The binder in this study covered a patch of a DUF6924 domain-containing protein from Micrococcaceae. The patch consisted mostly of loops, many of them acidic, with a strand and short helical stretches alongside. Against it lay a 69-residue minibinder of two helices.

Target sequence: MPILPSTENSLLVRTSFADAEAWADALSVVRTENEDGFRAYVEVVDDNAWEDADWEQVRRAALATDEQAAVLFIVDSAALEPDYPVLVVDLGDLSHEPFRCVASELWGVDNNLNIANMDWEEFADMTESDGVFRGFA

Starting binder: MDEELDEEITRFAYEERRPIYEERARRLLRRKGLPDVSEEEFEELLEKELRKFIRFLRRLIENWRRARR

Backbone model:
């Protein structure tokens, strides 16, 4: 199993390598500050050793590092569709199932969970019927 | 540089947010199979977590102030 870096930032792990242009676009959106100056703070892992890994494999590797953020982000094949619904995995409570968050709203998930300003359930309850969080109401 | 903001964030962390970070630290220790660390070791872990929160929150506030200019 490949090794992930230890970081204070949230890991963002690429697991789909089928569409390099979609990946670059998704990553560009993740890195873009919103009008209030907020963005996700990520450590990007663009290593094809992770190609097609399921989220449980990636989570296991993340938990093996010396330092973890509250969440893990995975850009899999589904995340390469517009509007780039990134898979969000809880590293604090392993009983939680992942949800998805559009790349443009990832800042809210990242910032609020990492400073414990909101709970996982608050985001999970705000997902739309397709399991995707698309921003605060 | 902004000493008043730093003092407020630090006070908020230690006075208001500490119980949250205590629970996060305990979860981490349980997951690693280390529930019986000494009080000193637990306080070191808790201090590390509080410092991460302080750094993160300061970064958010500074970015917000810059974006509003």

All the structures and binding changes we will discuss were computed, and none was measured in the lab. Each step altered the working design, meaning the best binder so far, and was compared with it.

## Step 1: Asn63Trp

We began on the binder's second helix, where Asn63 hydrogen-bonded to target Tyr41. With tryptophan there, the design was expected to be a far weaker binder. The complex could not be modelled with confidence, so the explanation is tentative: a bulky ring probably did not fit where a small polar group had sat.

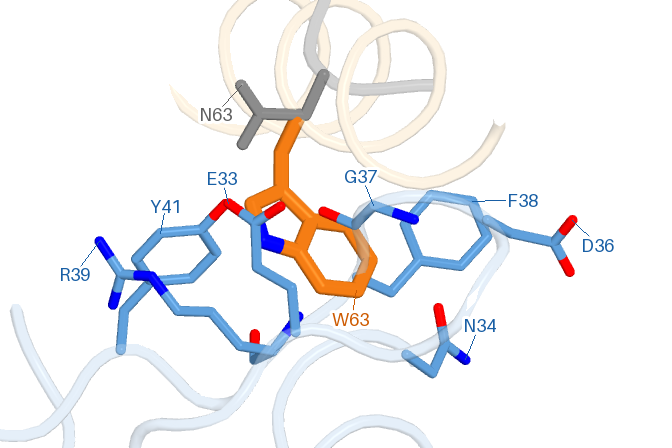
Asn63Trp laid onto the earlier design's pose near target Glu33, Arg39 and Tyr41, with the old side chain gray, the new one orange and the target's residues blue. These views use one predicted model apiece and draw its polar contacts as dashes; some don't hold up in repeat predictions, and the text doesn't count them.

## Step 2: Phe56Leu

Binder Phe56 rested against target Tyr41, Asn111, Asn114 and Ile115. Replacing it with leucine left predicted binding about the same. Leucine kept only Asn114 and Ile115, while binder Arg27 gained contact with target Gly92. The aromatic ring seemed dispensable, but we stayed with the starting design.

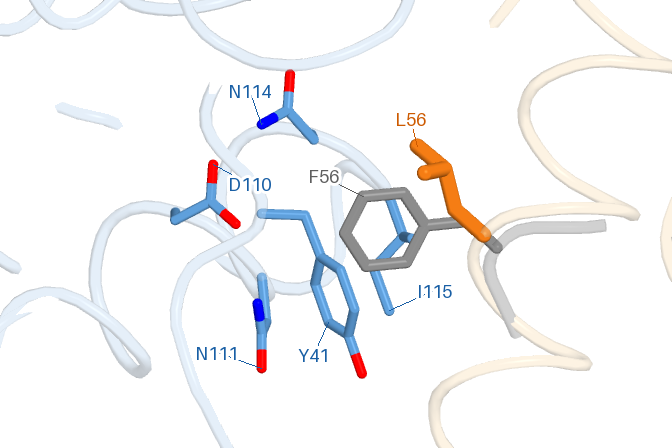
Phe56Leu beside target Tyr41, Asn111, Asn114 and Ile115.

## Step 3: Leu60Ile

One turn along, binder Leu60 touched target Asn111 and Ile115. The isoleucine version was expected to be a stronger binder and became the working design. Ile60 met Phe38 and Asn111. Since the two residues are isomers, the gain probably came from shape, with the different branching suiting the surface by Phe38.

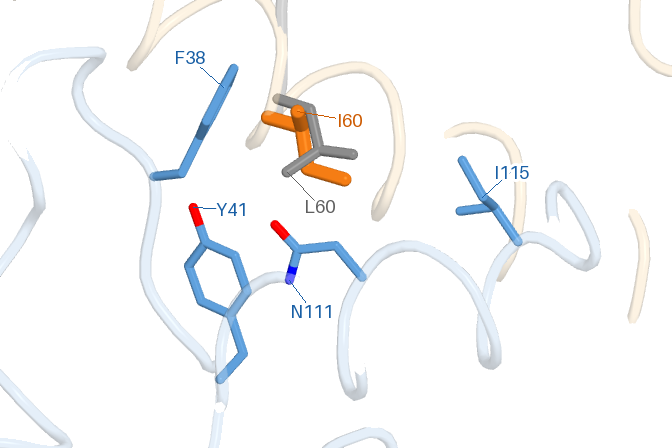
Leu60Ile among target Phe38, Tyr41, Asn111 and Ile115.

## Step 4: Leu28Arg

On the binder's first helix, Leu28 only grazed target Gln68. Arginine made no appreciable difference to expected binding and was not kept. It did hydrogen-bond to Gln68, but an exposed bond may gain little over bonding to water.

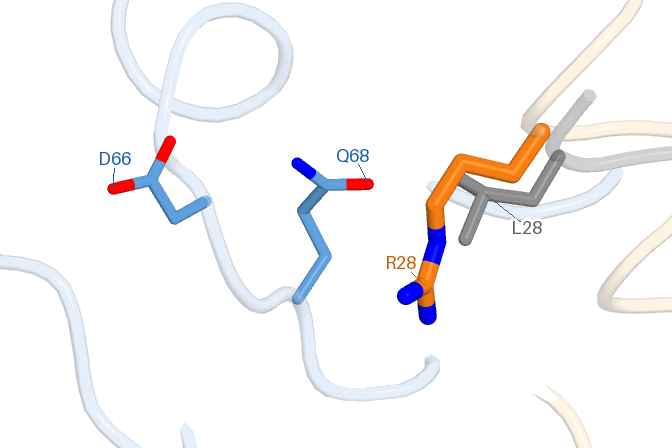
Leu28Arg near target Asp66 and Gln68.

## Step 5: Phe56Leu + Arg68His

Here binder Phe56 still lay on target Tyr41, Asn111, Asn114 and Ile115, while Arg68 had no stable partner. Together, these substitutions were expected to give a far stronger binder, and both were carried forward. Leu56 touched Tyr41, Asn114 and Ile115, and His68 lay against target Asp36 and hydrogen-bonded to it. Binder Arg59 also gained a salt bridge to target Glu8.

It is tempting to credit histidine with securing the helix end. However, it was never tried alone, and Leu56 had been tested only before Ile60 arrived, so the credit belongs to the pair.

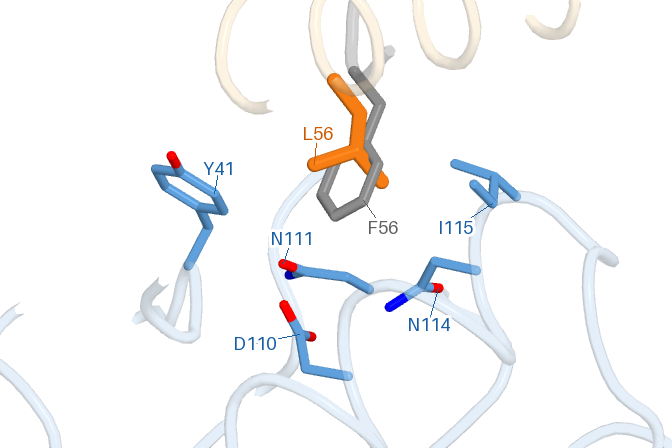
Phe56Leu, one of the two substitutions, with target Tyr41, Asn111, Asn114 and Ile115.

## Step 6: Arg17Lys + Arg31Asn

Binder Arg17 hydrogen-bonded to the backbone of target Ile115 and Ala116. Arg31 bonded to Gln68 and the backbone of Leu91 and Gly92, and touched target Leu63. We kept this pair, as it was expected to make a stronger binder.

Both new residues preserved those backbone bonds. Asn31 exchanged the Leu63 and Gln68 contacts for Leu94, and binder Lys32 now bonded to the backbone of target Leu63 and Thr65. Shorter side chains may have let the helix settle better, though their contributions could not be separated.

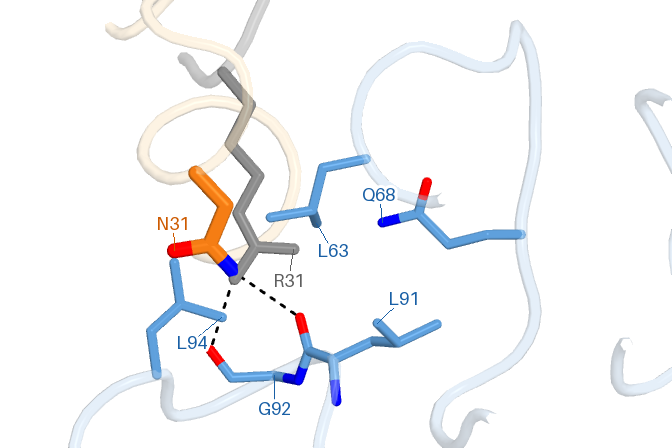
Arg31Asn with target Leu63, Gln68, Leu91, Gly92 and Leu94.

## Step 7: Arg51Glu

Binder Arg51 made no lasting contact with the target. Reversing its charge gave an equally good binder by prediction, and the working design stood. Glu51 also found no partner, which likely explains the indifference, although binder Lys48 lost its salt bridge to target Glu67.

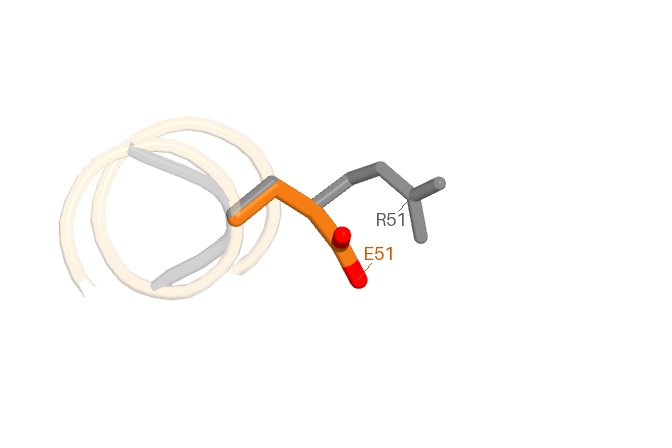
Arg51Glu, with no target residue close enough to be drawn.

## Step 8: Asn63Asp

We returned to binder Asn63 and its hydrogen bond to target Tyr41. With aspartate, a stronger binder was expected, and this became the working design. Asp63 retained the bond and added a salt bridge to target Arg39. Adding charge without bulk apparently outweighed any repulsion from target Glu33 nearby.

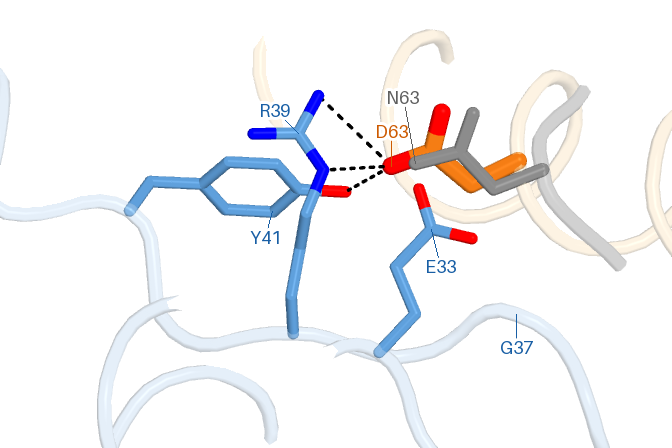
Asn63Asp beside target Glu33, Arg39 and Tyr41.

## Step 9: Leu28Arg

By now binder Leu28 sat against target Gln68. Arginine was expected to be neither stronger nor weaker as a binder, so leucine stayed. Arg28 kept that contact and bonded to the Gln68 backbone, perhaps offset by lost contacts between binder Asn31 and target Leu63, and binder Lys52 and target Glu67.

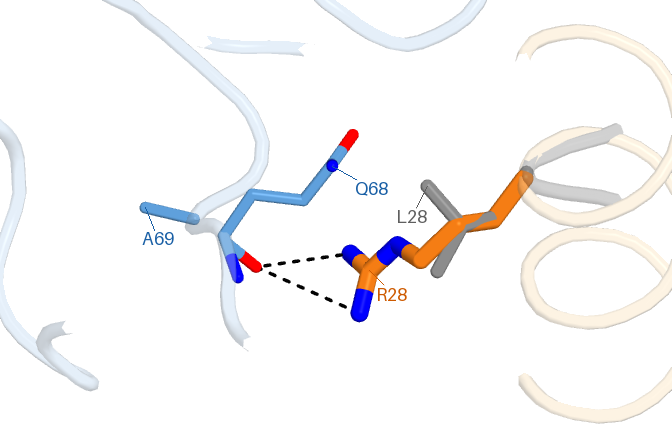
Leu28Arg next to target Gln68 and Ala69.

## Step 10: Leu28Ile

The same leucine, resting on target Gln68, was next replaced by isoleucine. Expected binding held level, and the substitution was dropped. Ile28 hardly reached Gln68, suggesting that this contact mattered little.

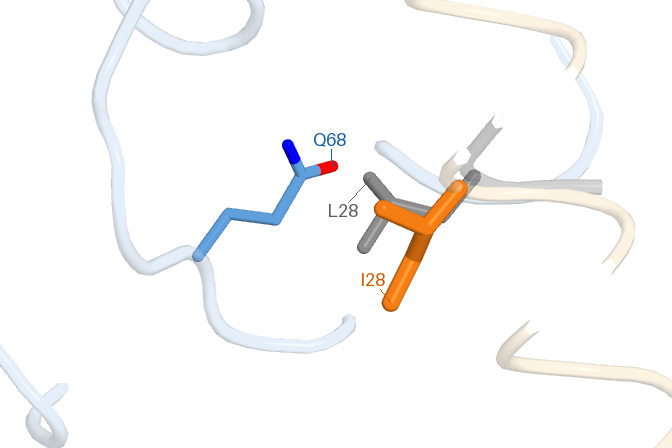
Leu28Ile alongside target Gln68.

## Step 11: Phe53Asn

Binder Phe53 leaned on target Ile115. Asparagine was expected to yield a weaker binder, so phenylalanine remained. Asn53 merely brushed Asn114 and Ile115, and binder Lys17 lost its bond to the Ile115 backbone. A small polar group was probably poor cover for this hydrophobic side chain.

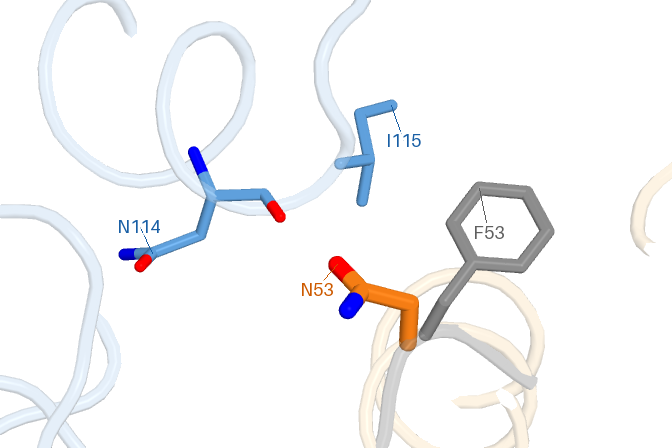
Phe53Asn facing target Asn114 and Ile115.

## Step 12: Arg66Lys

Binder Arg66, originally paired with target Glu33, now lay near the like charge of target Arg39. The lysine variant was a comparable binder in the prediction and was not adopted. Lys66 had no consistent contact, so any repulsion it relieved was presumably minor.

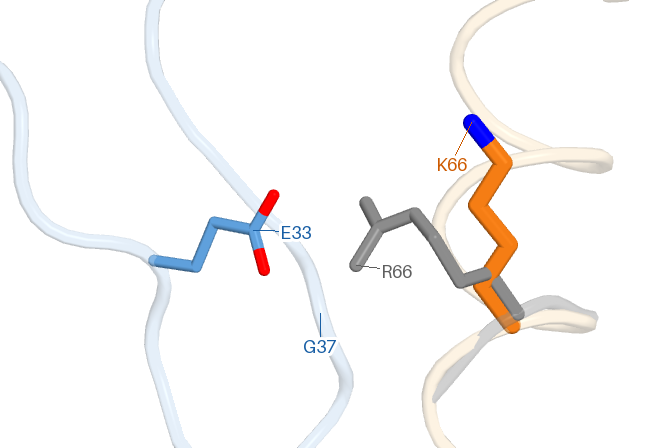
Arg66Lys near target Glu33 and Gly37.

## Step 13: Leu28Arg + Leu34Arg

Binder Leu28 touched target Gln68, whereas Leu34, in the connecting loop, had no regular contact with the target. With two arginines, predicted binding was essentially unchanged, and neither was kept. Arg28 rested on Gln68 and bonded to the backbone of target Asp66, while Arg34 found no partner. Extra positive charge near this acidic loop seemed insufficient by itself.

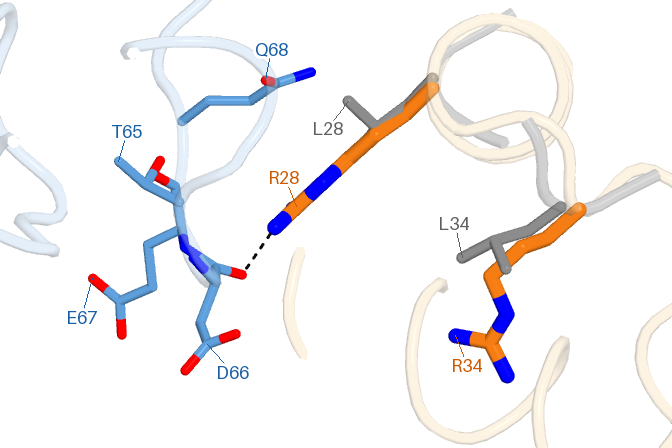
Leu28Arg + Leu34Arg by target Thr65, Asp66, Glu67 and Gln68.

## Step 14: Ile20Ser

Binder Ile20 made only glancing contact with target Ala116. The serine variant was expected to be a weaker binder, and we set it aside. Ser20 touched Ala116 just as lightly, so direct contacts did not explain the result. Binder Ile60, which by then reached target Ile115, lost that contact, hinting that Ile20 supported the packing of the helices.

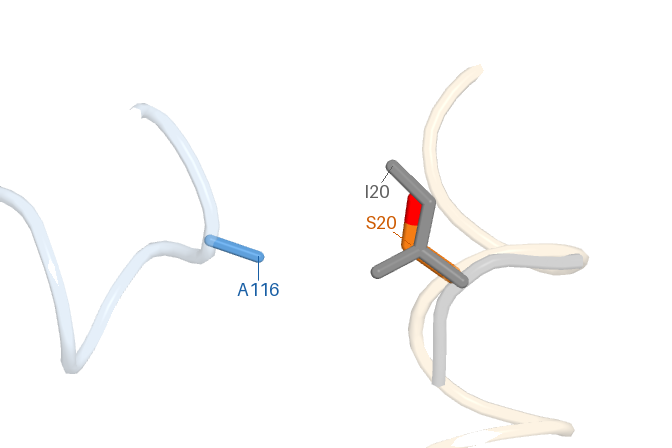
Ile20Ser near target Ala116.

## Step 15: Arg27Glu

Binder Arg27 lay across target Gly92 and Asp93, forming a salt bridge with the latter. Predicted binding scarcely moved with glutamate, and arginine was retained. Glu27 still touched Gly92 and bonded to the Asp93 backbone, despite the like charges. The salt bridge was apparently replaceable.

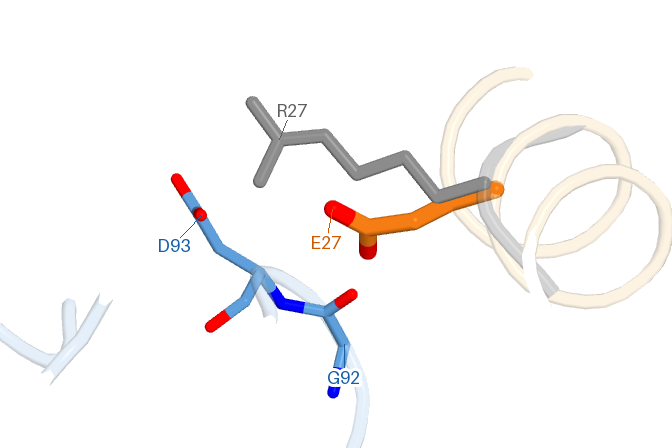
Arg27Glu with target Gly92 and Asp93.

## Step 16: Arg66Ile

Binder Arg66, still close to target Arg39, was changed to isoleucine. A binder of similar strength was expected, leaving the working design as it was. Like lysine, isoleucine found no steady partner, suggesting that this position contributed little.

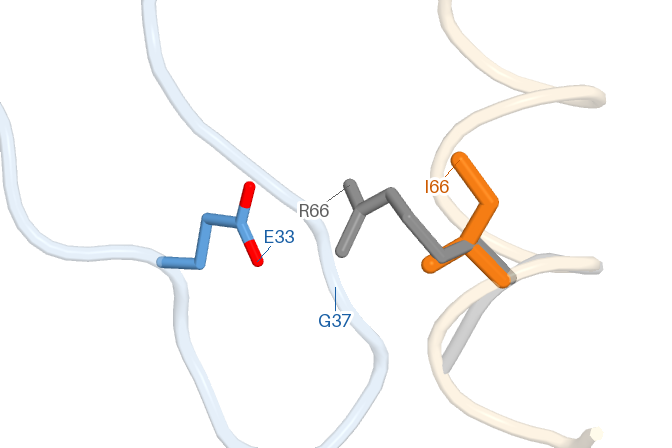
Arg66Ile near target Glu33 and Gly37.

## Step 17: Asp63Met

Binder Asp63 engaged target Arg39 and Tyr41, with Glu33 close by. Methionine was expected to produce a far weaker binder and was discarded. Met63 touched only Glu33, with both the salt bridge and the hydrogen bond gone, and binder Leu56 lost contact with Tyr41. Taken with tryptophan, this suggested that the site needed a compact hydrogen-bonding group.

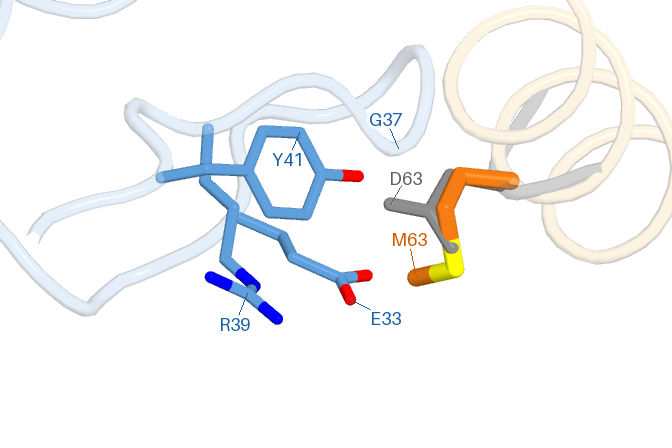
Asp63Met beside target Glu33, Arg39 and Tyr41.

## Step 18: Arg24Gln + Leu56Ile

Binder Arg24 hydrogen-bonded to the backbone of target Leu113 and Asn114, and Leu56 touched Tyr41, Asn114 and Ile115. From this pair a weaker binder was expected, so neither substitution was kept. Gln24 only skimmed Ala116, and Ile56 retained just Ile115. Glutamine may have been too short and isoleucine the wrong shape, but either or both could have caused the loss.

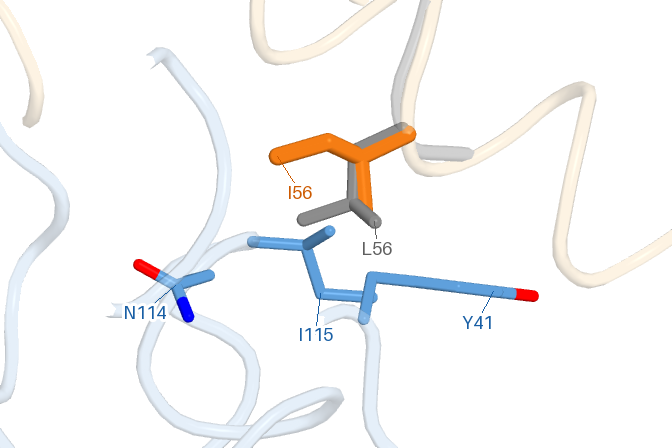
Leu56Ile with target Tyr41, Asn114 and Ile115.

## The resulting design

The best design carried Arg17Lys + Arg31Asn + Phe56Leu + Leu60Ile + Asn63Asp + Arg68His. It was expected to be a far stronger binder than the starting design, and its interface was modelled with confidence.

Final binder: MDEELDEEITRFAYEEKRPIYEERARRLLRNKGLPDVSEEEFEELLEKELRKFIRLLRRIIEDWRRAHR

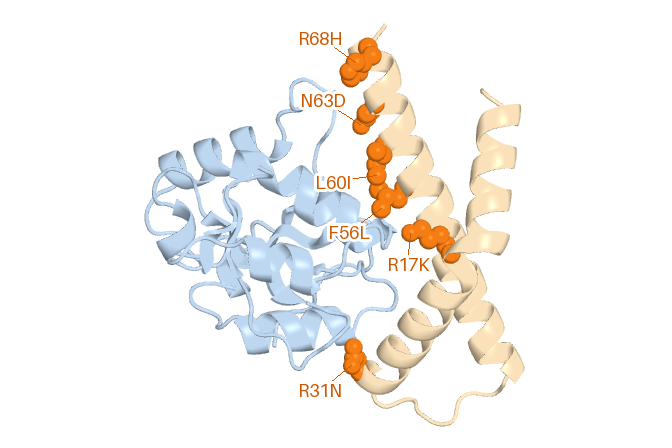
The whole final complex, with the target pale blue, the binder pale orange and the side chains that differ from the start as orange spheres.

So what did this target want? The predictions favored a hydrophobic face of binder Phe53, Leu56 and Ile60 over target Phe38, Tyr41 and Ile115, with Ile20 probably supporting it. At binder position 63 they favored a small polar residue, best of all aspartate, pairing with target Arg39 and Tyr41.

Around that core, the favored design offered hydrogen bonds to the target's backbone from Lys17, Tyr21, Arg24, Asn31 and Lys32, and placed His68 on target Asp36, though none of these was tested alone. Binder positions 27, 28, 51 and 66 tolerated the substitutions tried, and adding arginines brought no predicted gain. The predictions argued against small polar residues at 20 or 53, against combining Gln24 with Ile56, and above all against large hydrophobic side chains at 63.